Biochemist: The target is a clan AA aspartic protease, with this sequence: MGYARVKGLIGRRKGEGEEVEFLVDTGAFYTIIPPTLAERLHVKAVEVTELTLADKRRVMAGVTVAYIKLLDREGDLPIAIMDSPEPLLGATTLEGLGLKVDPVTGKLEHSRPYGLATL

The starting design is a 94-residue minibinder: DSIVLELDGNILNITFTSKDGTETAKLDLKKDRKVKIKVGKDEVTVSILKDEDGQAIFLIKDKNKKPPSFANLQRDKKKPKKVTLELGKPPFIQ

In silico complex, binder last:
Amino acid sequence: MGYARVKGLIGRRKGEGEEVEFLVDTGAFYTIIPPTLAERLHVKAVEVTELTLADKRRVMAGVTVAYIKLLDREGDLPIAIMDSPEPLLGATTLEGLGLKVDPVTGKLEHSRPYGLATL
Amino acid sequence: DSIVLELDGNILNITFTSKDGTETAKLDLKKDRKVKIKVGKDEVTVSILKDEDGQAIFLIKDKNKKPPSFANLQRDKKKPKKVTLELGKPPFIQ
Repeated sequence: MGYARVKGLIGRRKGEGEEVEFLVDTGAFYTIIPPTLAERLHVKAVEVTELTLADKRRVMAGVTVAYIKLLDREGDLPIAIMDSPEPLLGATTLEGLGLKVDPVTGKLEHSRPYGLATL
Repeated sequence: DSIVLELDGNILNITFTSKDGTETAKLDLKKDRKVKIKVGKDEVTVSILKDEDGQAIFLIKDKNKKPPSFANLQRDKKKPKKVTLELGKPPFIQ
């Protein structure tokens, strides 16, 4: 039994990021990157808000928007910046891009026929 | 609880509905980055996170509900964008 890991691009804008390996963690809701990665990507928090983690801890985190590409889907999505041993891929990123992770294979799949939803 | 966002040029029209009633507010993106709306004991803050590349992305933070929500309103060349959100419940992934 293990957690799914997926590779994606993340950056300040299209064309300005790097590939990272995310640990899939839908319990966190928002994708989380550590401050050292945020600094390297030139991604800065716009707001600070309280988040509830998968283990029910409540922490204050910076929130901003980052460009994310996973598989063939891409867009600007909210992320959190806070201490974490590795980048975490949250549920809102997957839903925003119309993706899901197959829990058996750990692979990204389309959850709908189209990508970034217009809200 | 719900929120309706409608972006018309640089004015975001906001309608917040809770069990205690409904209130409206406007956020003028040329002047402010965020606004608070209060209905009874319920309070939300709507903040602009990004406004470029034809996208306006907002963070909606409910004082009492977690996690926060976000909305992506595309600046439509033909019609205003209107988005309705249920607060405190992120999208489900299947």

Where does it sit on the target?

Structural biologist: It covers strands carrying the target's hydrophobic V46, V65 and P78 and acidic E47 and D76, and reaches nearby loops and the helix at T92. Every structure and binding outcome here is a prediction, with nothing measured.

Biochemist: How does P91N+Q94D change binding, with the starting design as the reference?

Structural biologist: It leaves predicted binding about as it is, so the reference stays. The binder's loop residue P91 rests on target T92, while asparagine finds no lasting partner. Binder position 94 has none before or after. The proline contact appears dispensable.

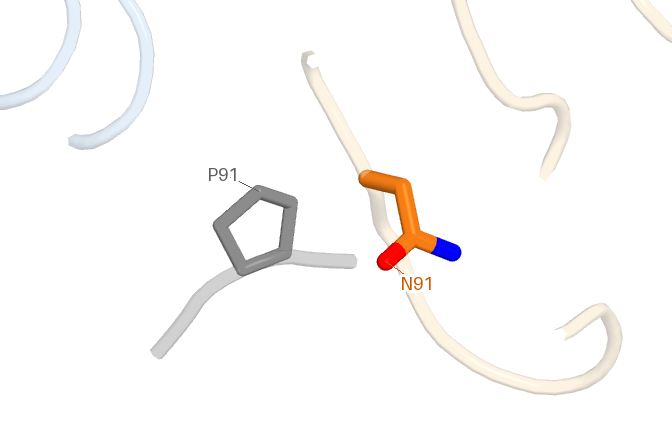
P91N, with the old binder overlaid on the new pose, the old side chain gray and the new one orange; target residues, blue in close-ups, are too distant to appear. These views use one predicted model apiece and draw its polar contacts as dashes; the text goes by what most predictions agree on, which may be fewer bonds.

Biochemist: Is F70Y+Q74M predicted to strengthen or weaken binding?

Structural biologist: To strengthen it, and this mutant becomes the reference. Both changes lie on the binder's seventh strand. F70 touches target Y30 and P78, whereas tyrosine touches P78 and T92, whose polar side chain may suit the added hydroxyl. Methionine meets target T118 just as glutamine does. Elsewhere, binder Q55 loses its hydrogen bond to target D76. This pair alone cannot show which change helps.

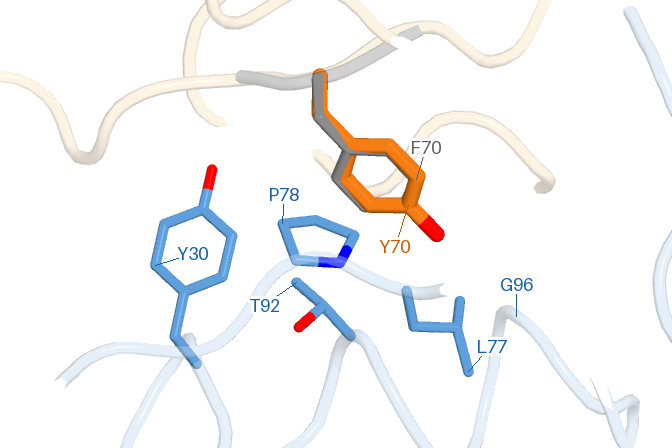
F70Y among target Y30, L77, P78, T92 and G96.

Biochemist: Is N72K+V83L worse at binding than the reference?

Structural biologist: Yes, it is predicted to be worse. The binder's N72, on the seventh strand, hydrogen-bonds backbone to backbone with target L119. With lysine that bond disappears, leaving only glancing contact with target D76, L116 and T118. On the binder's eighth strand, either residue at 83 touches target L119. The lost backbone pairing may matter, but the binder also shifts, and neither change is isolated.

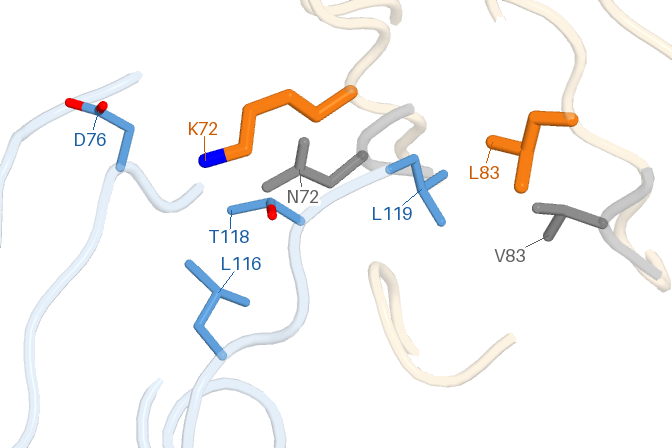
N72K+V83L beside target D76, L116, T118 and L119.

Biochemist: What does L49V+K65Q do to binding?

Structural biologist: Computed binding stays about level, and neither change is kept. On the binder's fifth strand, valine preserves leucine's hydrophobic contacts with target V46 and V65. Glutamine at loop position 65 gives up a salt bridge to target E50 but also removes a positive charge near target R58. Those effects may cancel, though the binder settles differently too.

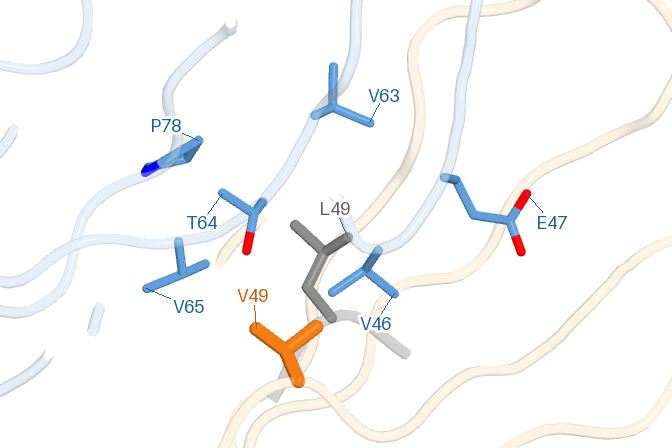
L49V with target residues including V46, V63, V65 and P78.

Biochemist: Should L49W+K81W strengthen or weaken binding?

Structural biologist: It is predicted to weaken it greatly. In the reference, binder L49 lies against target V46 and V65, and loop residue K81 only grazes target L119. The mutant cannot be placed reliably, so its contacts are unknown. Tryptophan may be too bulky at 49, but either change could be responsible.

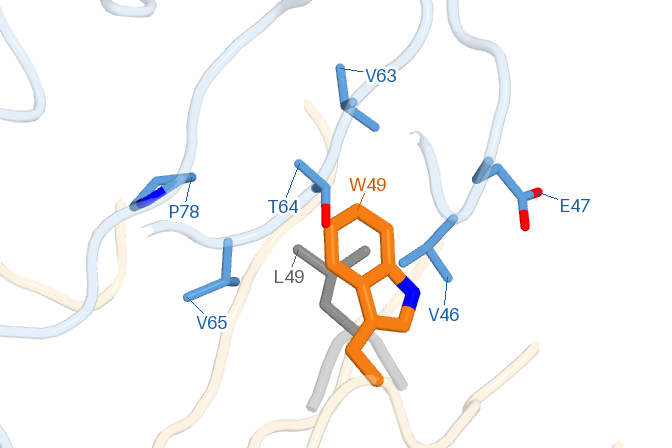
L49W with target residues including V46, E47 and V65.

Biochemist: Does K50I bind less well than the reference?

Structural biologist: Yes, far less well in the prediction. The binder's K50, on the fifth strand, leans on target V65 and forms a salt bridge with D76. Isoleucine is uncharged and branches close to the backbone. No trustworthy arrangement of the complex emerges, so contacts cannot tell us which difference matters.

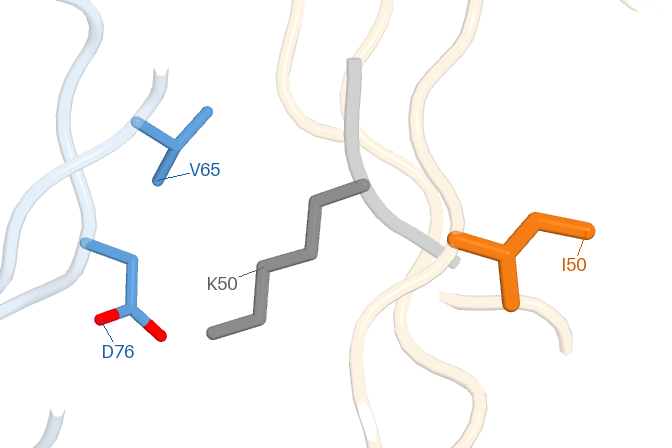
K50I overlaid on the earlier design's pose, beside target V65 and D76.

Biochemist: How does K50H affect binding?

Structural biologist: It boosts predicted binding and becomes the reference. Histidine keeps the contact with target V65 without bridging to D76, so that salt bridge is evidently not essential. Binder Q55 regains its hydrogen bond to target D76, and binder P68 reaches target T49. Given the isoleucine result, position 50 may need a side chain that covers valine yet stays polar beside the acid.

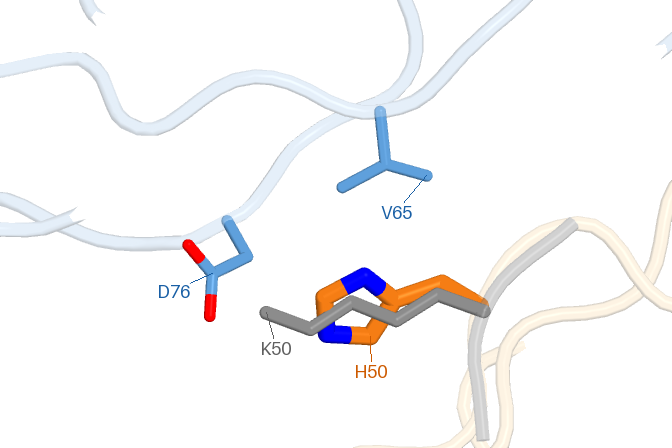
K50H next to target V65 and D76.

Biochemist: Is Q55N+Y70I expected to bind more strongly or more weakly?

Structural biologist: Much more weakly, by the prediction. On the binder's sixth strand, Q55 hydrogen-bonds to target D76, and the shorter asparagine bonds to that residue's backbone. Isoleucine at 70 keeps target P78 but trades T92 for Y30. Binder L49 also loses touch with target E47 and V65. Removing the aromatic ring may unsettle the sheet's fit, though the two changes cannot be separated.

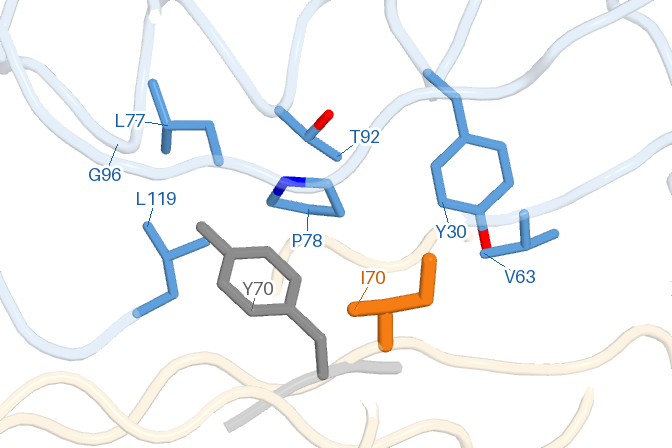
Y70I with target residues including Y30, P78 and T92.

Biochemist: Is H50K+Y70F a poorer binder than the reference?

Structural biologist: Yes, it is modelled as poorer. Both positions return to their starting residues. Lysine recovers the salt bridge with target D76, while phenylalanine touches target Y30, V63 and P78 but leaves T92. Binder Q55 loses its bond to target D76. Restoring a salt bridge is not enough to favor this pair.

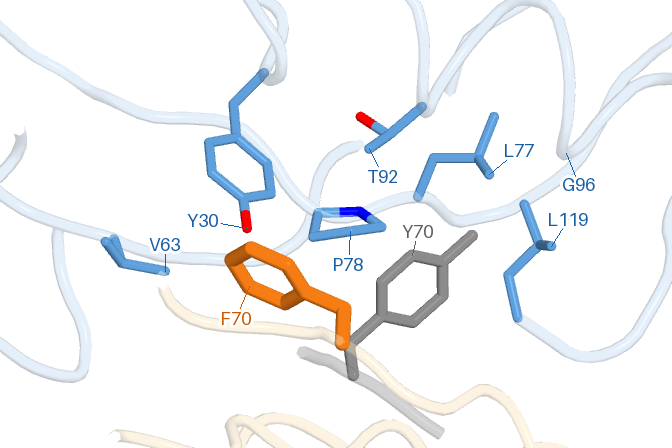
Y70F with target residues including Y30, V63, P78 and T92.

Biochemist: What is the effect of F92H?

Structural biologist: Predicted binding is about unchanged, and the reference stands. The binder's loop residue F92 lies against T92 and E95 of the target helix, whereas histidine makes no persistent contact. The bond from binder Q55 to target D76 also goes. These interactions seem to contribute little here.

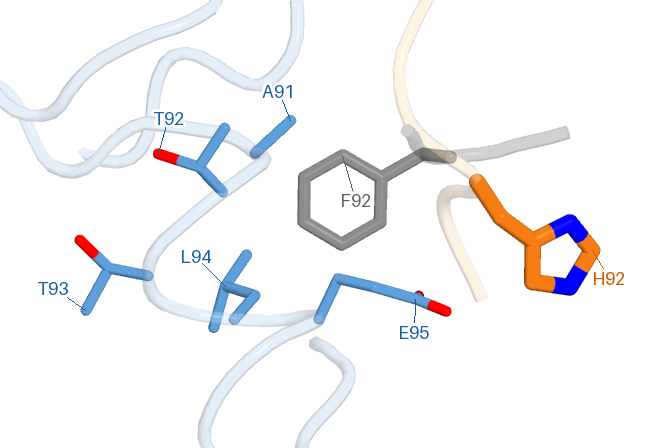
F92H alongside target residues A91 through E95.

Biochemist: Would P67N strengthen or weaken binding?

Structural biologist: It is predicted to strengthen it, and the mutant becomes the reference. This binder loop position keeps its contact with target F29, and asparagine adds a hydrogen bond to the backbone of target T52. Neighboring binder K66 also gains contact and a backbone hydrogen bond with T52. Proline restricts the backbone and cannot donate a hydrogen bond, so replacing it plausibly lets the loop fit along the target strand.

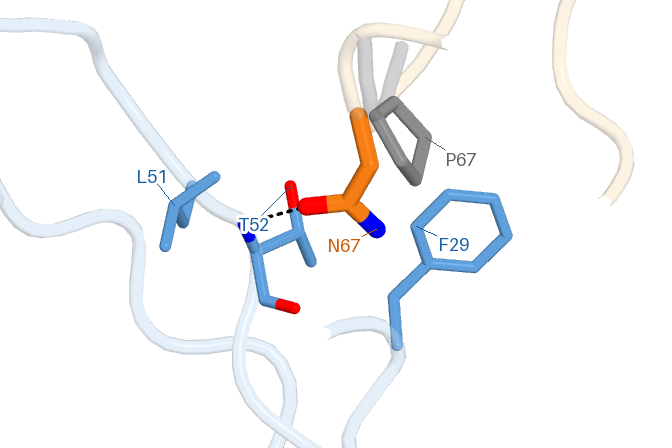
P67N near target F29, L51 and T52.

Biochemist: Does N72F+F92A fall below the reference?

Structural biologist: Yes, its computed binding is far worse. Phenylalanine at binder position 72 meets target L77, P78 and L116, but asparagine's contact with T118 and backbone bond to L119 are gone. Alanine at binder position 92 removes only faint contacts. I suspect that the new hydrophobic contacts cannot replace the backbone pairing, although F92A may contribute.

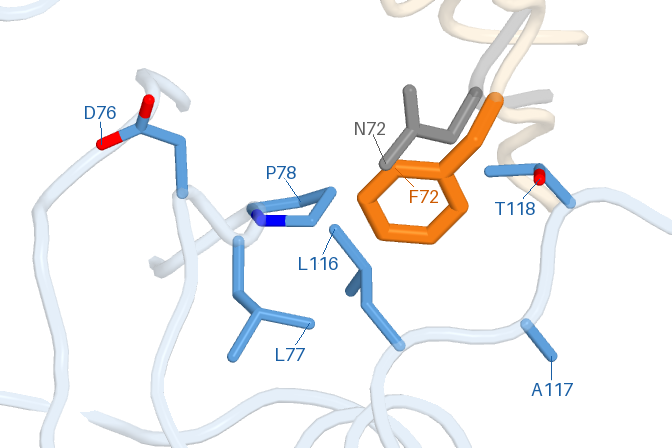
N72F with target residues including L77, P78, L116 and T118.

Biochemist: How does L49S alter binding?

Structural biologist: It sharply erodes predicted binding. In this reference, binder L49 nestles among target V46, E47, V63, V65 and P78. Small, polar serine reaches only V46. The binder moves, its K34 losing a salt bridge to target E47 and its H50 leaving target V65. Leucine seems to be a hydrophobic anchor, which fits the earlier tolerance of valine.

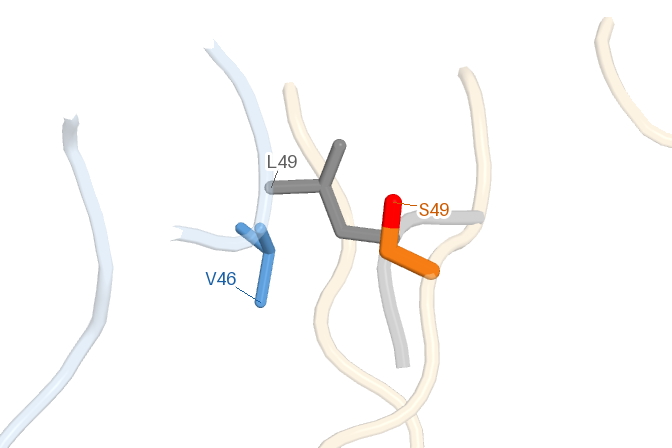
L49S beside target V46, with the old binder overlaid on the new pose.

Biochemist: Is Y70F alone predicted to strengthen or weaken binding?

Structural biologist: To weaken it. Without the hydroxyl, the binder's ring still meets target P78 but again exchanges T92 for Y30. Binder L59 also loses contact with target V63. This isolates the benefit of tyrosine, which may come from holding the ring toward the target helix, though no hydrogen bond from the hydroxyl is evident.

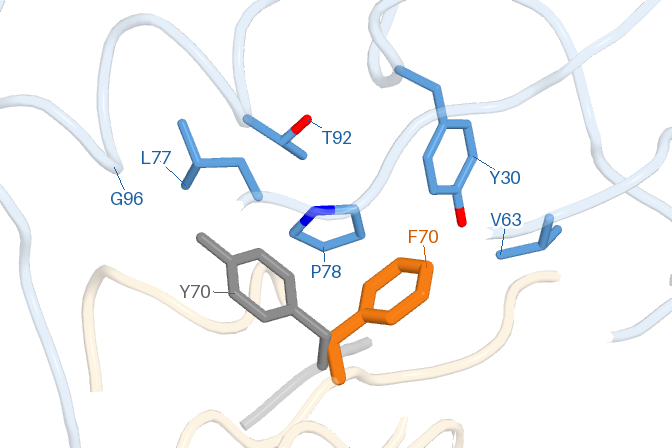
Y70F amid target Y30, V63, L77, P78, T92 and G96.

Biochemist: Is K66Q worse at binding than the reference?

Structural biologist: No, it is predicted to be about equivalent, and the lysine stays. Either residue in this binder loop touches target T52 and makes backbone hydrogen bonds with T52 and R58. The loop's path probably matters more here than the positive charge.

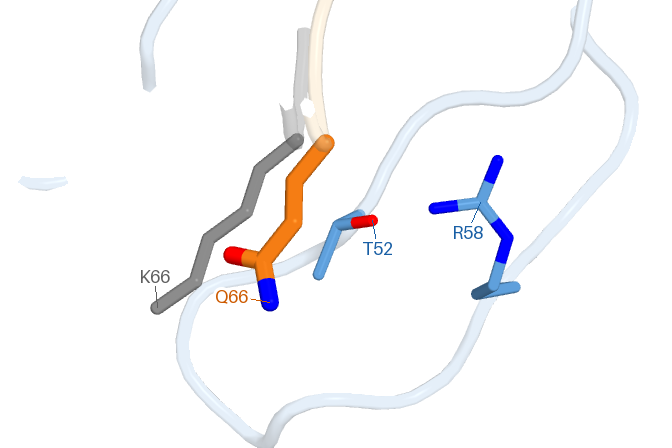
K66Q beside target T52 and R58.

Biochemist: What happens to binding with P91V?

Structural biologist: Modelled binding declines. The binder's P91 now only brushes target E95, and valine makes fuller contact with it. The contacts do not explain the loss, and the earlier tolerance of asparagine argues against a strict need for proline in this loop.

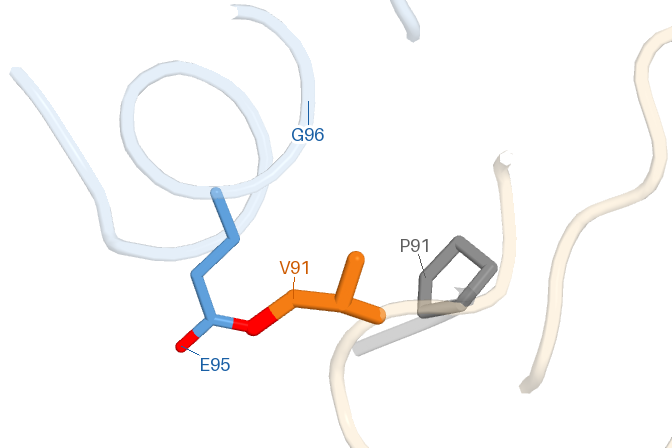
P91V near target E95 and G96.

Biochemist: Does S47H+H50F strengthen or weaken binding?

Structural biologist: It is predicted to weaken it greatly. Both changes sit on the binder's fifth strand. Serine fits against target E47, which the larger histidine scarcely reaches. Phenylalanine at 50 still covers target V65, but binder K34 and L49 lose their interactions with target E47. Bulk at binder position 47, lost polarity at 50, or both could disturb the fit.

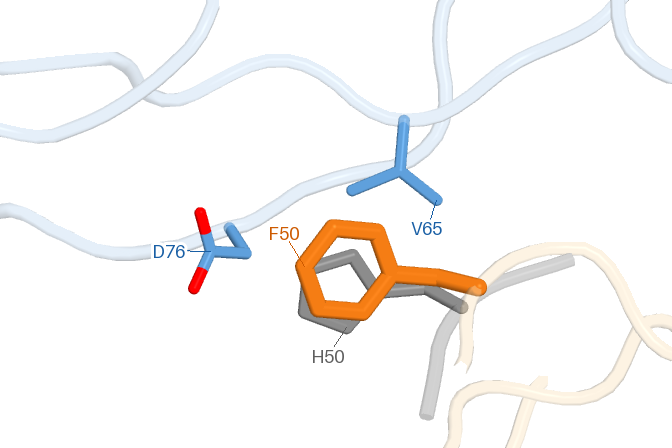
H50F next to target V65 and D76.

Biochemist: Which design comes out best overall?

Structural biologist: The one carrying K50H+P67N+F70Y+Q74M. Its predicted binding is far better than the starting design's, and its interface is modelled with confidence. Its sequence is: DSIVLELDGNILNITFTSKDGTETAKLDLKKDRKVKIKVGKDEVTVSILHDEDGQAIFLIKDKNKKNPSYANLMRDKKKPKKVTLELGKPPFIQ

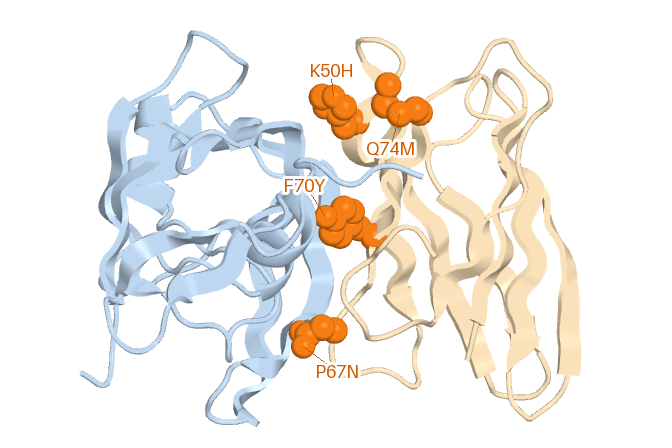
The whole final complex, with the target pale blue, the binder pale orange and side chains that differ from the start as orange spheres.

Biochemist: So what does this target want from a binder?

Structural biologist: The predictions favor a medium-sized aliphatic residue at binder position 49 against the target's V46 and V65 patch, with histidine at 50 beside it. They favor tyrosine at binder position 70, spanning target P78 and T92. They also favor hydrogen bonds to the target's backbone, from binder N67 to target T52 and from the main chain of binder N72 to target L119. Binder M74 is carried along without separate evidence of benefit, while 66 accepts glutamine and 92 accepts histidine.

In the binder, the predictions disfavor serine at 49, isoleucine at 50, phenylalanine at 70 and valine at 91. Tryptophan at 49, histidine at 47, phenylalanine at 50, isoleucine at 70 and replacements for N72 also look risky, though that evidence comes from paired changes. An added salt bridge or hydrophobic contact seems to be a poor trade when it disturbs these anchors.